Designing a nanobody against an ACT domain-containing protein from Bacteroidota

Target sequence: MRNDFIIEVLADNNFSVLNRMINVLNRRRVRIKKLVAHENEENFRKGGATMLLHTTPEMIEKVKQQLEKLIEVESANYYKADTVQRDALFSIDTLNDKHLSKSY

Starting nanobody, numbered sequentially along the chain: QVQLQESGGGLVQPGGSLRLSCTASESILSFVAIGWYRQISGKERELVARIIIKDSGLDYSDSVKGRFTITRDNTKNTVYLQMNSLKRGDTAVYYCNALSITGRRVRFIWGQGTQVTVSS

The predicted pose of the binder on its target:
Amino acid sequence: MRNDFIIEVLADNNFSVLNRMINVLNRRRVRIKKLVAHENEENFRKGGATMLLHTTPEMIEKVKQQLEKLIEVESANYYKADTVQRDALFSIDTLNDKHLSKSY
Amino acid sequence: QVQLQESGGGLVQPGGSLRLSCTASESILSFVAIGWYRQISGKERELVARIIIKDSGLDYSDSVKGRFTITRDNTKNTVYLQMNSLKRGDTAVYYCNALSITGRRVRFIWGQGTQVTVSS
């Protein structure tokens, strides 16, 4: 059964790491519903990505394992997304007034 | 930067009670939501109970309704999970989680987890 999962990836922030993460997903034909990448605020050499993926429990576990094999990736952790978490990820796309629109 | 510290886990017999605490390093009033998830061994992490800060709304998973109660103390930046009538199936690592939105950034902030074991 396919479900929405959030996977949070902590990694070194170099130019190739995001491309390598996306290649892992593409090789497995995993549907990406949302991807947000960021730098660590205190150490620009670190960063990460949060991805909302639509896939099976078996496939998300394989994706985690493949991501963790990348030398740049420190950790990859996933969990089933609930409605509030899903909506939060999508709300960042509608924000000229994010600081005013915490109402969901 | 924002940190969540859980406490209160432990070993308890079926039918017993435990109270979990999660203290944030900043005001919990700034979060969108704060609550508890758990990971039963061999399963995905799942929602247990959550407070929606803006309207004080409460979400409970069906498996804990009537047995678990989430409350908060805003002055101590702490949320509590009172777990009554515990069953062996409640054995899990319990994680505190906060959802924060600041500017264009969504953050899912996790504690380190506290083990709850229900066993005779």
């Amino acid at each position: 059964m396919r479900n929405d999962f959030i996977i949070e990836v902590l990694a070194d922030n170099n130019f190739s790491v995001l491309n390598r993460m996306i290649n892992v997903l593409n090789r497995r034909r995993v549907r990406i519903k949302k991807l947000v990448a960021h730098e660590n605020e205190e150490n620009f050499r670190k960063g990460g990505a949060t991805m909302l993926l639509h896939t099976t429990p078996e496939m998300i576990e394989k994706v985690k394992q493949q991501l963790e094999k990348l030398i740049e990736v420190e950790s990859a952790n996933y969990y089933k997304a609930d409605t509030v978490q899903r909506d939060a990820l999508f709300s960042i796309d509608t924000l000229n007034d994010k600081h005013l629109s915490k109402s969901y | 930067q924002v940190q969540l510290q859980e406490s209160g886990g432990g070993l308890v017999q079926p039918g017993g009670s435990l109270r979990l605490s999660c203290t944030a390093s900043e005001s919990i009033l700034s979060f969108v939501a704060i609550g508890w998830y758990r990971q039963i061994s061999g399963k995905e992490r799942e929602l247990v109970a959550r407070i929606i800060i803006k309207d004080s709304g409460l979400d409970y998973s069906d498996s804990v309704k009537g047995r678990f109660t989430i409350t908060r103390d805003n002055t101590k930046n702490t949320v509590y999970l009172q777990m009554n009538s515990l069953k062996r199936g409640d054995t899990a690592v319990y994680y505190c989680n906060a959802l924060s939105i600041t500017g264009r950034r969504v953050r899912f902030i996790w504690g380190q987890g506290t083990q709850v074991t229900v066993s005779s």

Every structure and binding effect described here is computed, not measured.

1. Problem: What is the expected binding outcome of R50Y/F108M relative to the starting nanobody? Solution: Binding is likely much impaired. The binder's Arg50, in CDR2, originally forms a salt bridge with target Asp82, while its Phe108, in CDR3, rests against target Ile6, Thr50, Gln85 and Leu89. The mutant has no reliable pose, perhaps because it gives up both a charge and a packing ring. The starting nanobody remains the parent sequence, meaning the best design so far.

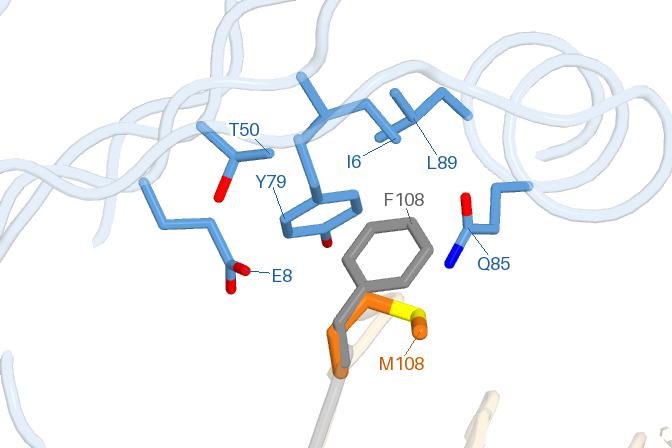
F108M is overlaid on the parent pose, with the old side chain gray, the new one orange, and target residues including Ile6, Thr50 and Leu89 blue. Each close-up shows one of several predicted models, with close polar atoms joined by dashes; some don't hold up in repeat predictions, and the text doesn't count them.

2. Problem: Does R50I/N97Q/G103Y/F108V reduce predicted affinity? Solution: Yes, it seems to fall. Isoleucine cannot keep the salt bridge to target Asp82, and valine offers target Ile6 and Leu89 less surface than phenylalanine. The new contacts are uncertain, so no single change can be blamed.

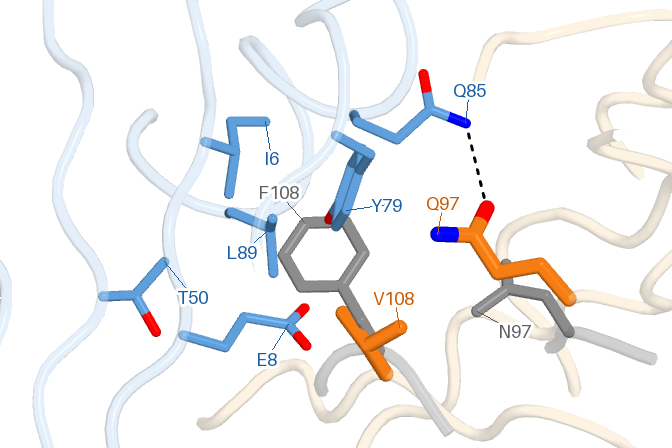
F108V/N97Q is shown with target Ile6, Gln85 and Leu89.

3. Problem: Is it correct that R105Q/V106L outperforms the parent sequence? Solution: No, it is predicted to underperform. The binder's Arg105 pairs with target Glu41, and its Val106 fits against target Ala88, Leu89 and Ile92. Losing the charge or reshaping that hydrophobic contact may hurt, though no dependable pose shows which.

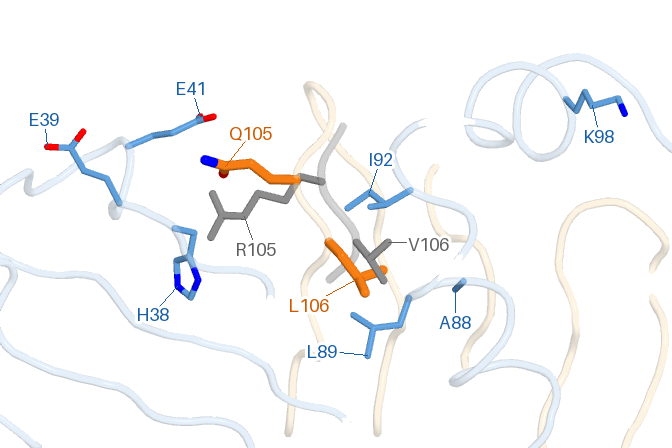
V106L/R105Q is shown with target Glu41, Ala88 and Ile92.

4. Problem: How is G57D/I101R/V106F/F108S expected to compare with the parent sequence? Solution: Binding likely improves, and the pose shifts. The binder's Ser108 hydrogen-bonds to target Glu8 and Gln85 while still touching Leu89, suggesting that a small hydroxyl suits this partly polar site. Its Phe106 spreads across target Ala88, Ser91, Thr94 and Leu100. Its Arg101 trades isoleucine's contact with target Ala88 for Thr94 and a salt bridge to Asp97, while its Asp57 only grazes the target's tail. The salt bridge from binder Arg105 to target Glu41 is lost. The four changes share the credit and are carried forward.

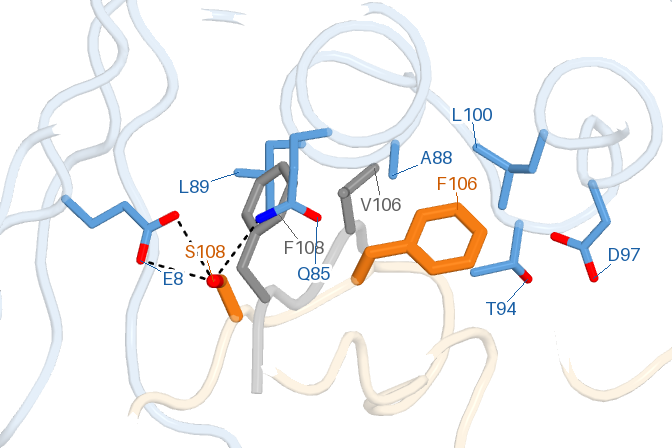
F108S/V106F is shown with target Glu8, Gln85, Ala88 and Leu100.

5. Problem: Does F106Q/S108R reduce affinity? Solution: Yes, predicted affinity drops sharply, and no clear pose emerges. Glutamine removes the ring lying against target Ala88 and Leu100, and arginine is probably too long to reproduce serine's hydrogen bonds to target Glu8 and Gln85.

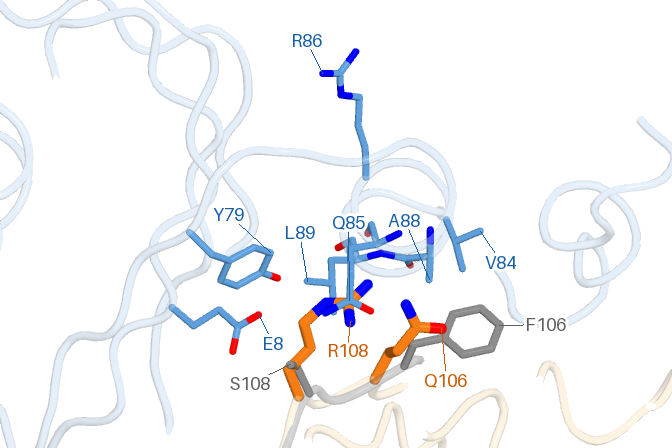
F106Q/S108R is overlaid on the parent pose near target Glu8, Gln85 and Ala88.

6. Problem: Does N97Q/L99I/R104H/S108P outperform the parent sequence? Solution: No, its computed binding is far poorer. The binder's Asn97 and Ser108 both hydrogen-bond to target Gln85, its Leu99 meets target Ala88 and Leu89, and its Arg104 pairs with target Asp93. Proline has no hydroxyl and histidine is mostly neutral, so several links may fail together, although the mutant cannot be placed reliably.

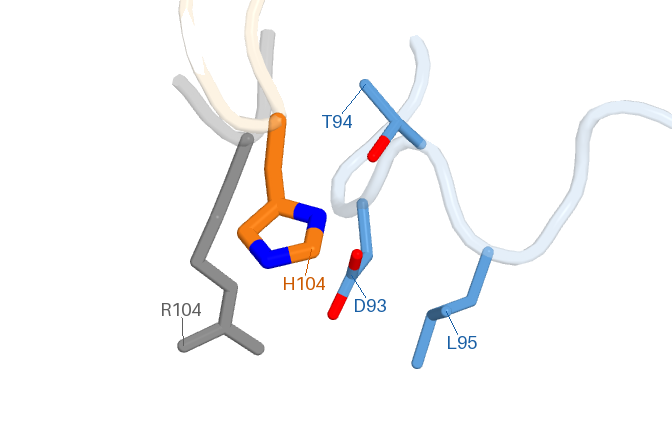
R104H is overlaid on the parent pose near target Asp93, Thr94 and Leu95.

7. Problem: What binding outcome is expected for R50F/L99A? Solution: It is likely far weaker than the parent sequence. Phenylalanine cannot form a salt bridge with target Asp82, and alanine probably falls short of target Ala88 and Leu89, which leucine reaches. Either loss could explain the unresolved pose.

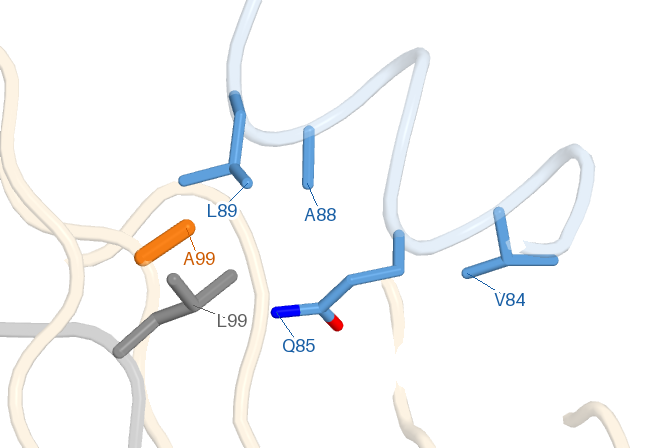
L99A is shown with target Val84, Ala88 and Leu89.

8. Problem: Does D59T/L99R/G103P/F106Y lower affinity? Solution: Yes, modelled affinity falls steeply. Arginine brings a charge to leucine's hydrophobic contact with target Ala88 and Leu89, proline restricts the CDR3 backbone, and threonine replaces an aspartate beside target Lys102. Without a trustworthy pose, these effects cannot be separated from that of tyrosine's added hydroxyl.

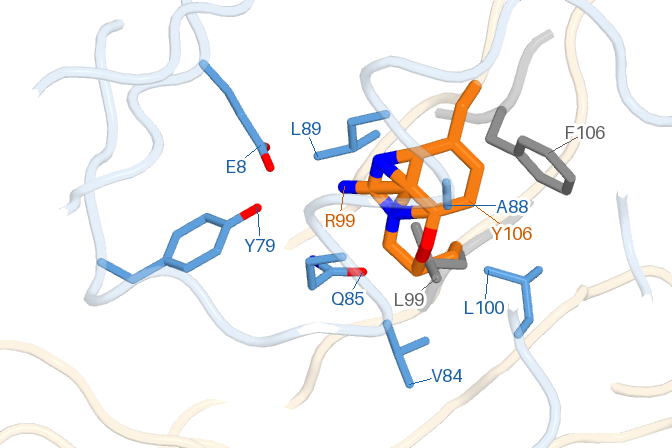
F106Y/L99R is overlaid on the parent pose near target Ala88, Leu89 and Leu100.

9. Problem: Is it correct that N97S/L99F/R101Y/F106V outperforms the parent sequence? Solution: No, it is predicted to fall far behind, with no settled pose. Tyrosine cannot keep arginine's salt bridge to target Asp97, and serine may not reach target Gln85. Enlarging binder residue 99 while shrinking 106 may also spoil the fit around target Ala88.

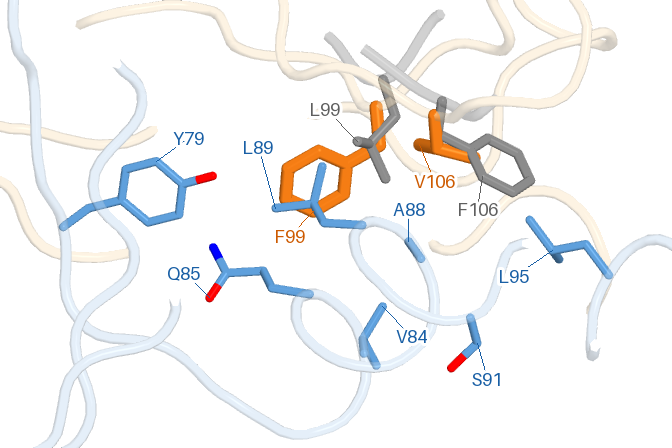
F106V/L99F is shown with target Gln85, Ala88 and Leu89.

10. Problem: What is the expected outcome of L58F/F106Y? Solution: Binding is likely comparable, and the parent sequence is kept. Binder residue 58 makes no lasting contact in either form. The binder's Tyr106 retains target Ala88, Ser91 and Leu100, though not Thr94. The hydroxyl seems tolerated, suggesting that mutant 8 suffers mainly from its other changes.

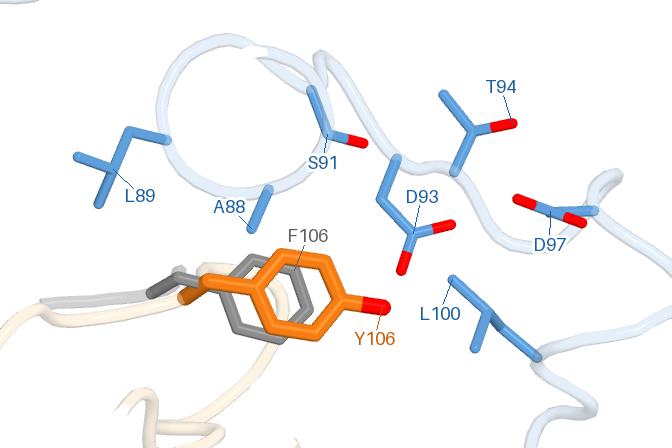
F106Y is shown with target Ala88, Ser91 and Leu100.

11. Problem: Does I52D/S108K reduce affinity? Solution: Yes, a large decrease is predicted, and the pose is uncertain. Aspartate adds a charge where the binder's Ile52 brushes target Leu100, Ser101 and Lys102. Lysine could in principle pair with target Glu8, but like arginine in mutant 5, it may fit poorly where serine makes short hydrogen bonds.

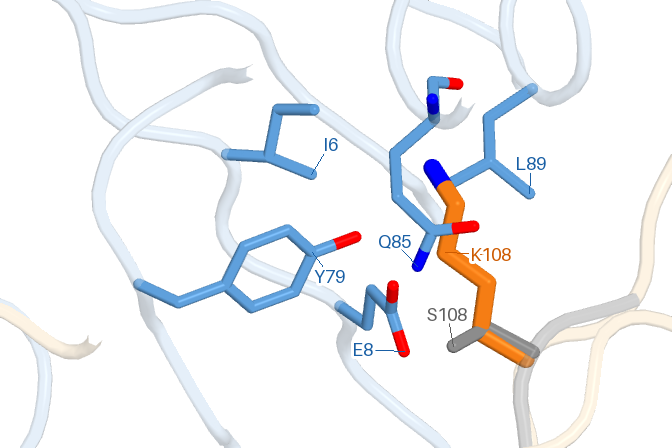
S108K is overlaid on the parent pose near target Glu8, Gln85 and Leu89.

12. Problem: Does G103S/F106W outperform the parent sequence? Solution: No, it is expected to bind less well. The pose shifts, and neither new residue keeps a steady hold on the target. The binder's framework residues Arg45 and Glu46 also lose their bonds to target Lys80. Since phenylalanine and tyrosine both fit against target Ala88 and Leu100, tryptophan may be too large, though replacing the flexible glycine could contribute.

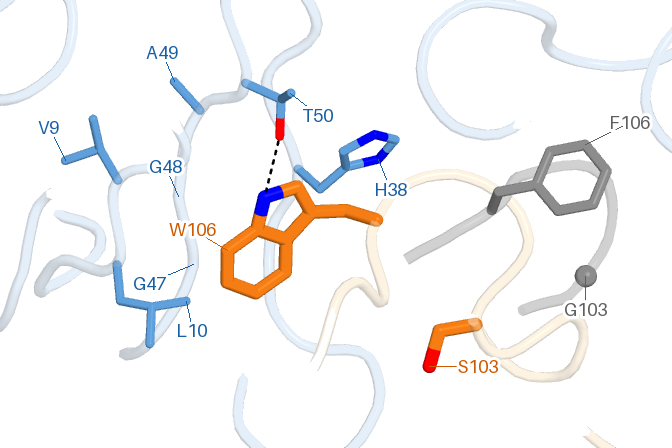
F106W/G103S is shown with target Leu10, His38 and Thr50, with the old binder laid onto the new pose.

13. Problem: How is V32L/D55L/R105Q/F106K expected to fare? Solution: Binding is likely much impaired, with no convincing pose. The binder's Val32 and Asp55 only skim the target, and its Arg105 leans on target His38. Its Phe106 has the broadest contact, so putting a charge there, beside target Ala88 and Leu100, is a plausible but unisolated cause.

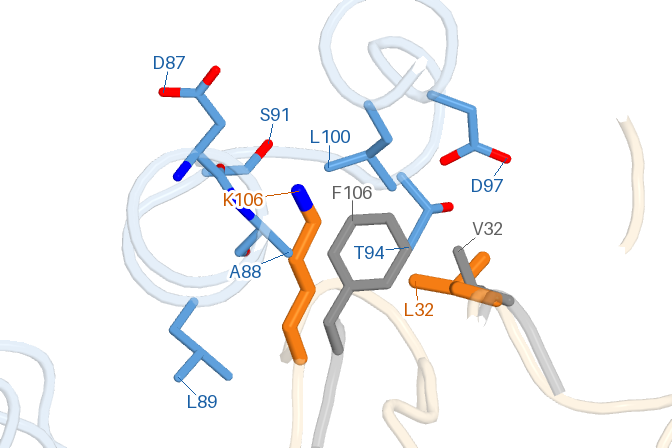
F106K/V32L is overlaid on the parent pose near target Ala88, Thr94 and Leu100.

14. Problem: Does R50D/R101N weaken binding? Solution: Yes, computed binding is far weaker. The two binder arginines form salt bridges with target Asp82 and Asp97, respectively, and neither replacement can do so. The binder's Asp50 may even repel target Asp82, although its placement is unknown.

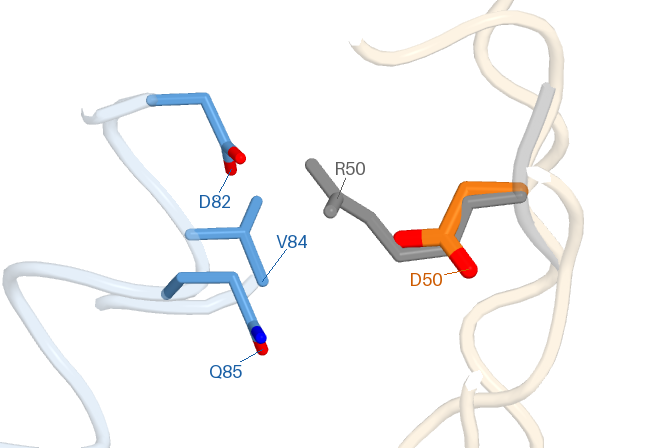
R50D is overlaid on the parent pose near target Asp82, Val84 and Gln85.

15. Problem: Is it correct that R50F/D57S/N97D/R101V outperforms the parent sequence? Solution: No, it is predicted to underperform by a wide margin. The same two salt bridges are forfeited, and an acid replaces the asparagine bonded to target Gln85. No firm pose results, possibly because a less positive binder matches this acidic surface poorly.

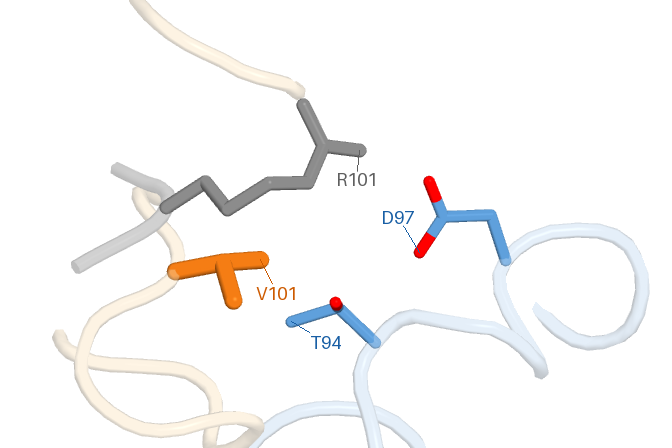
R101V is overlaid on the parent pose near target Thr94 and Asp97.

16. Problem: What binding outcome is expected for I52F/R107Q? Solution: Binding likely improves. Where isoleucine makes only glancing contact, the binder's Phe52 lies against target Val84 and His99, suggesting that the larger ring fills a gap. The binder's Asp57 gains a salt bridge to target Lys98 and a hydrogen bond to target His99. Binder residue 107 merely brushes target Leu89 before and after. The contacts point to CDR2, but neither change is tested alone, and both join the parent sequence.

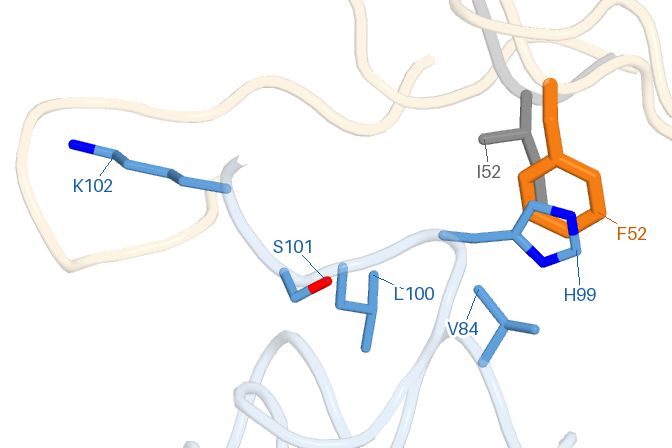
I52F is shown with target Val84, His99 and Leu100.

17. Problem: Does L99V/R101Y/G103E/R105L reduce affinity? Solution: Yes, predicted affinity decreases greatly. The binder's shorter Val99 hardly reaches target Ala88, its Glu103 sits near the like charge of target Glu41, and its Leu105 finds no steady partner. Its Ser108 also loses the hydrogen bond to target Gln85. Looser packing and repulsion probably outweigh the new contact between binder Tyr101 and target Tyr104.

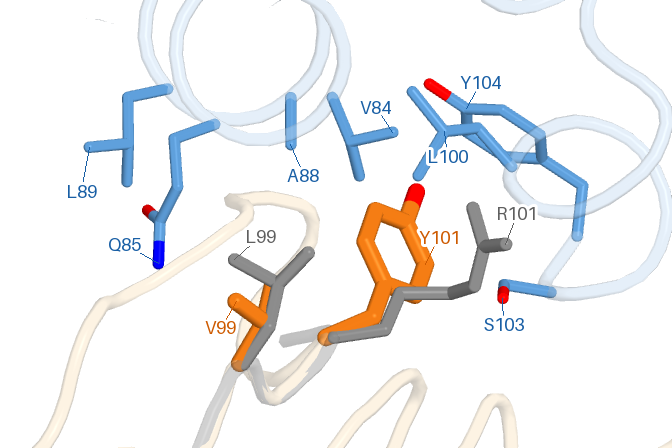
L99V/R101Y is shown with target Gln85, Ala88 and Tyr104.

18. Problem: Does I34V/R101F outperform the parent sequence? Solution: Yes, it is predicted to bind better. In the current parent, binder Arg101 touches target Lys102 and hydrogen-bonds to the backbone of target Leu100. Phenylalanine instead settles against target Ser103 and Tyr104, plausibly a favorable aromatic pairing. The binder's Lys54 and Asp55 gain polar links to target Lys102, and Asp55 also bonds to target His99. Binder residue 34 stays off the interface but could act indirectly. Both changes are carried forward.

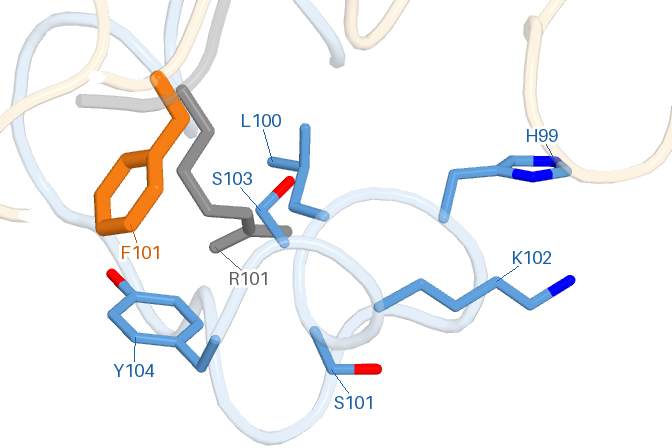
R101F is shown with target Lys102, Ser103 and Tyr104.

19. Problem: What is the expected outcome of F52I/D57G/F101I/F106V? Solution: Binding is likely much impaired. These changes restore four starting residues. The binder's Ile52 keeps only target Val84, its Val106 keeps only target Ala88, and its Gly57 and Ile101 make no lasting contact. Together, the three rings and the aspartate appear to hold the target's tail, from Lys98 to Tyr104. The parent sequence is kept.

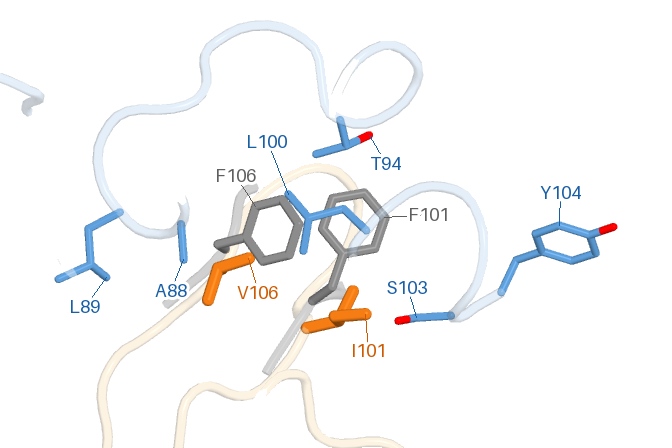
F106V/F101I is shown with target Ala88, Leu100 and Tyr104.

The best design overall is mutant 18, which carries I34V/I52F/G57D/I101F/V106F/R107Q/F108S and is predicted to bind far better than the starting nanobody, with a confidently modelled interface.

Final sequence: QVQLQESGGGLVQPGGSLRLSCTASESILSFVAVGWYRQISGKERELVARIFIKDSDLDYSDSVKGRFTITRDNTKNTVYLQMNSLKRGDTAVYYCNALSFTGRRFQSIWGQGTQVTVSS

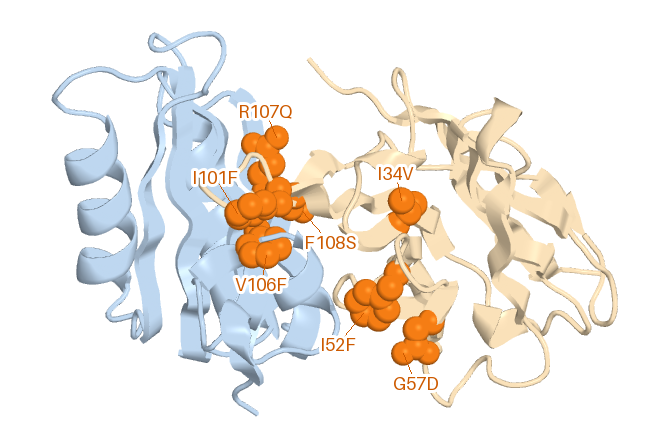
The final complex shows the target in pale blue and the binder in pale orange, with side chains that differ from the start as orange spheres.

The predictions favor a binder that grips the target's helix around Gln85 and Ala88 and also covers its tail. Near the helix, they favor binder Arg50 opposite target Asp82, Leu99 against target Ala88, and the small polar Asn97 and Ser108 at target Gln85, with the serine also reaching target Glu8. Toward the tail, they favor phenylalanine at binder positions 52, 101 and 106, with tyrosine apparently tolerated at 106, and aspartates at 55 and 57 facing target Lys102 and Lys98. The binder's framework adds Tyr37, Arg45 and Trp110 around target Tyr79, and its Arg104 and Arg105 pair with target Glu41.

The predictions disfavor replacing binder Arg50 or Leu99, putting a long basic residue or proline at 108, exchanging Phe106 for valine, glutamine, lysine or tryptophan, and placing an acid near target Glu41. Every mutant combines changes, so each of these preferences is an inference.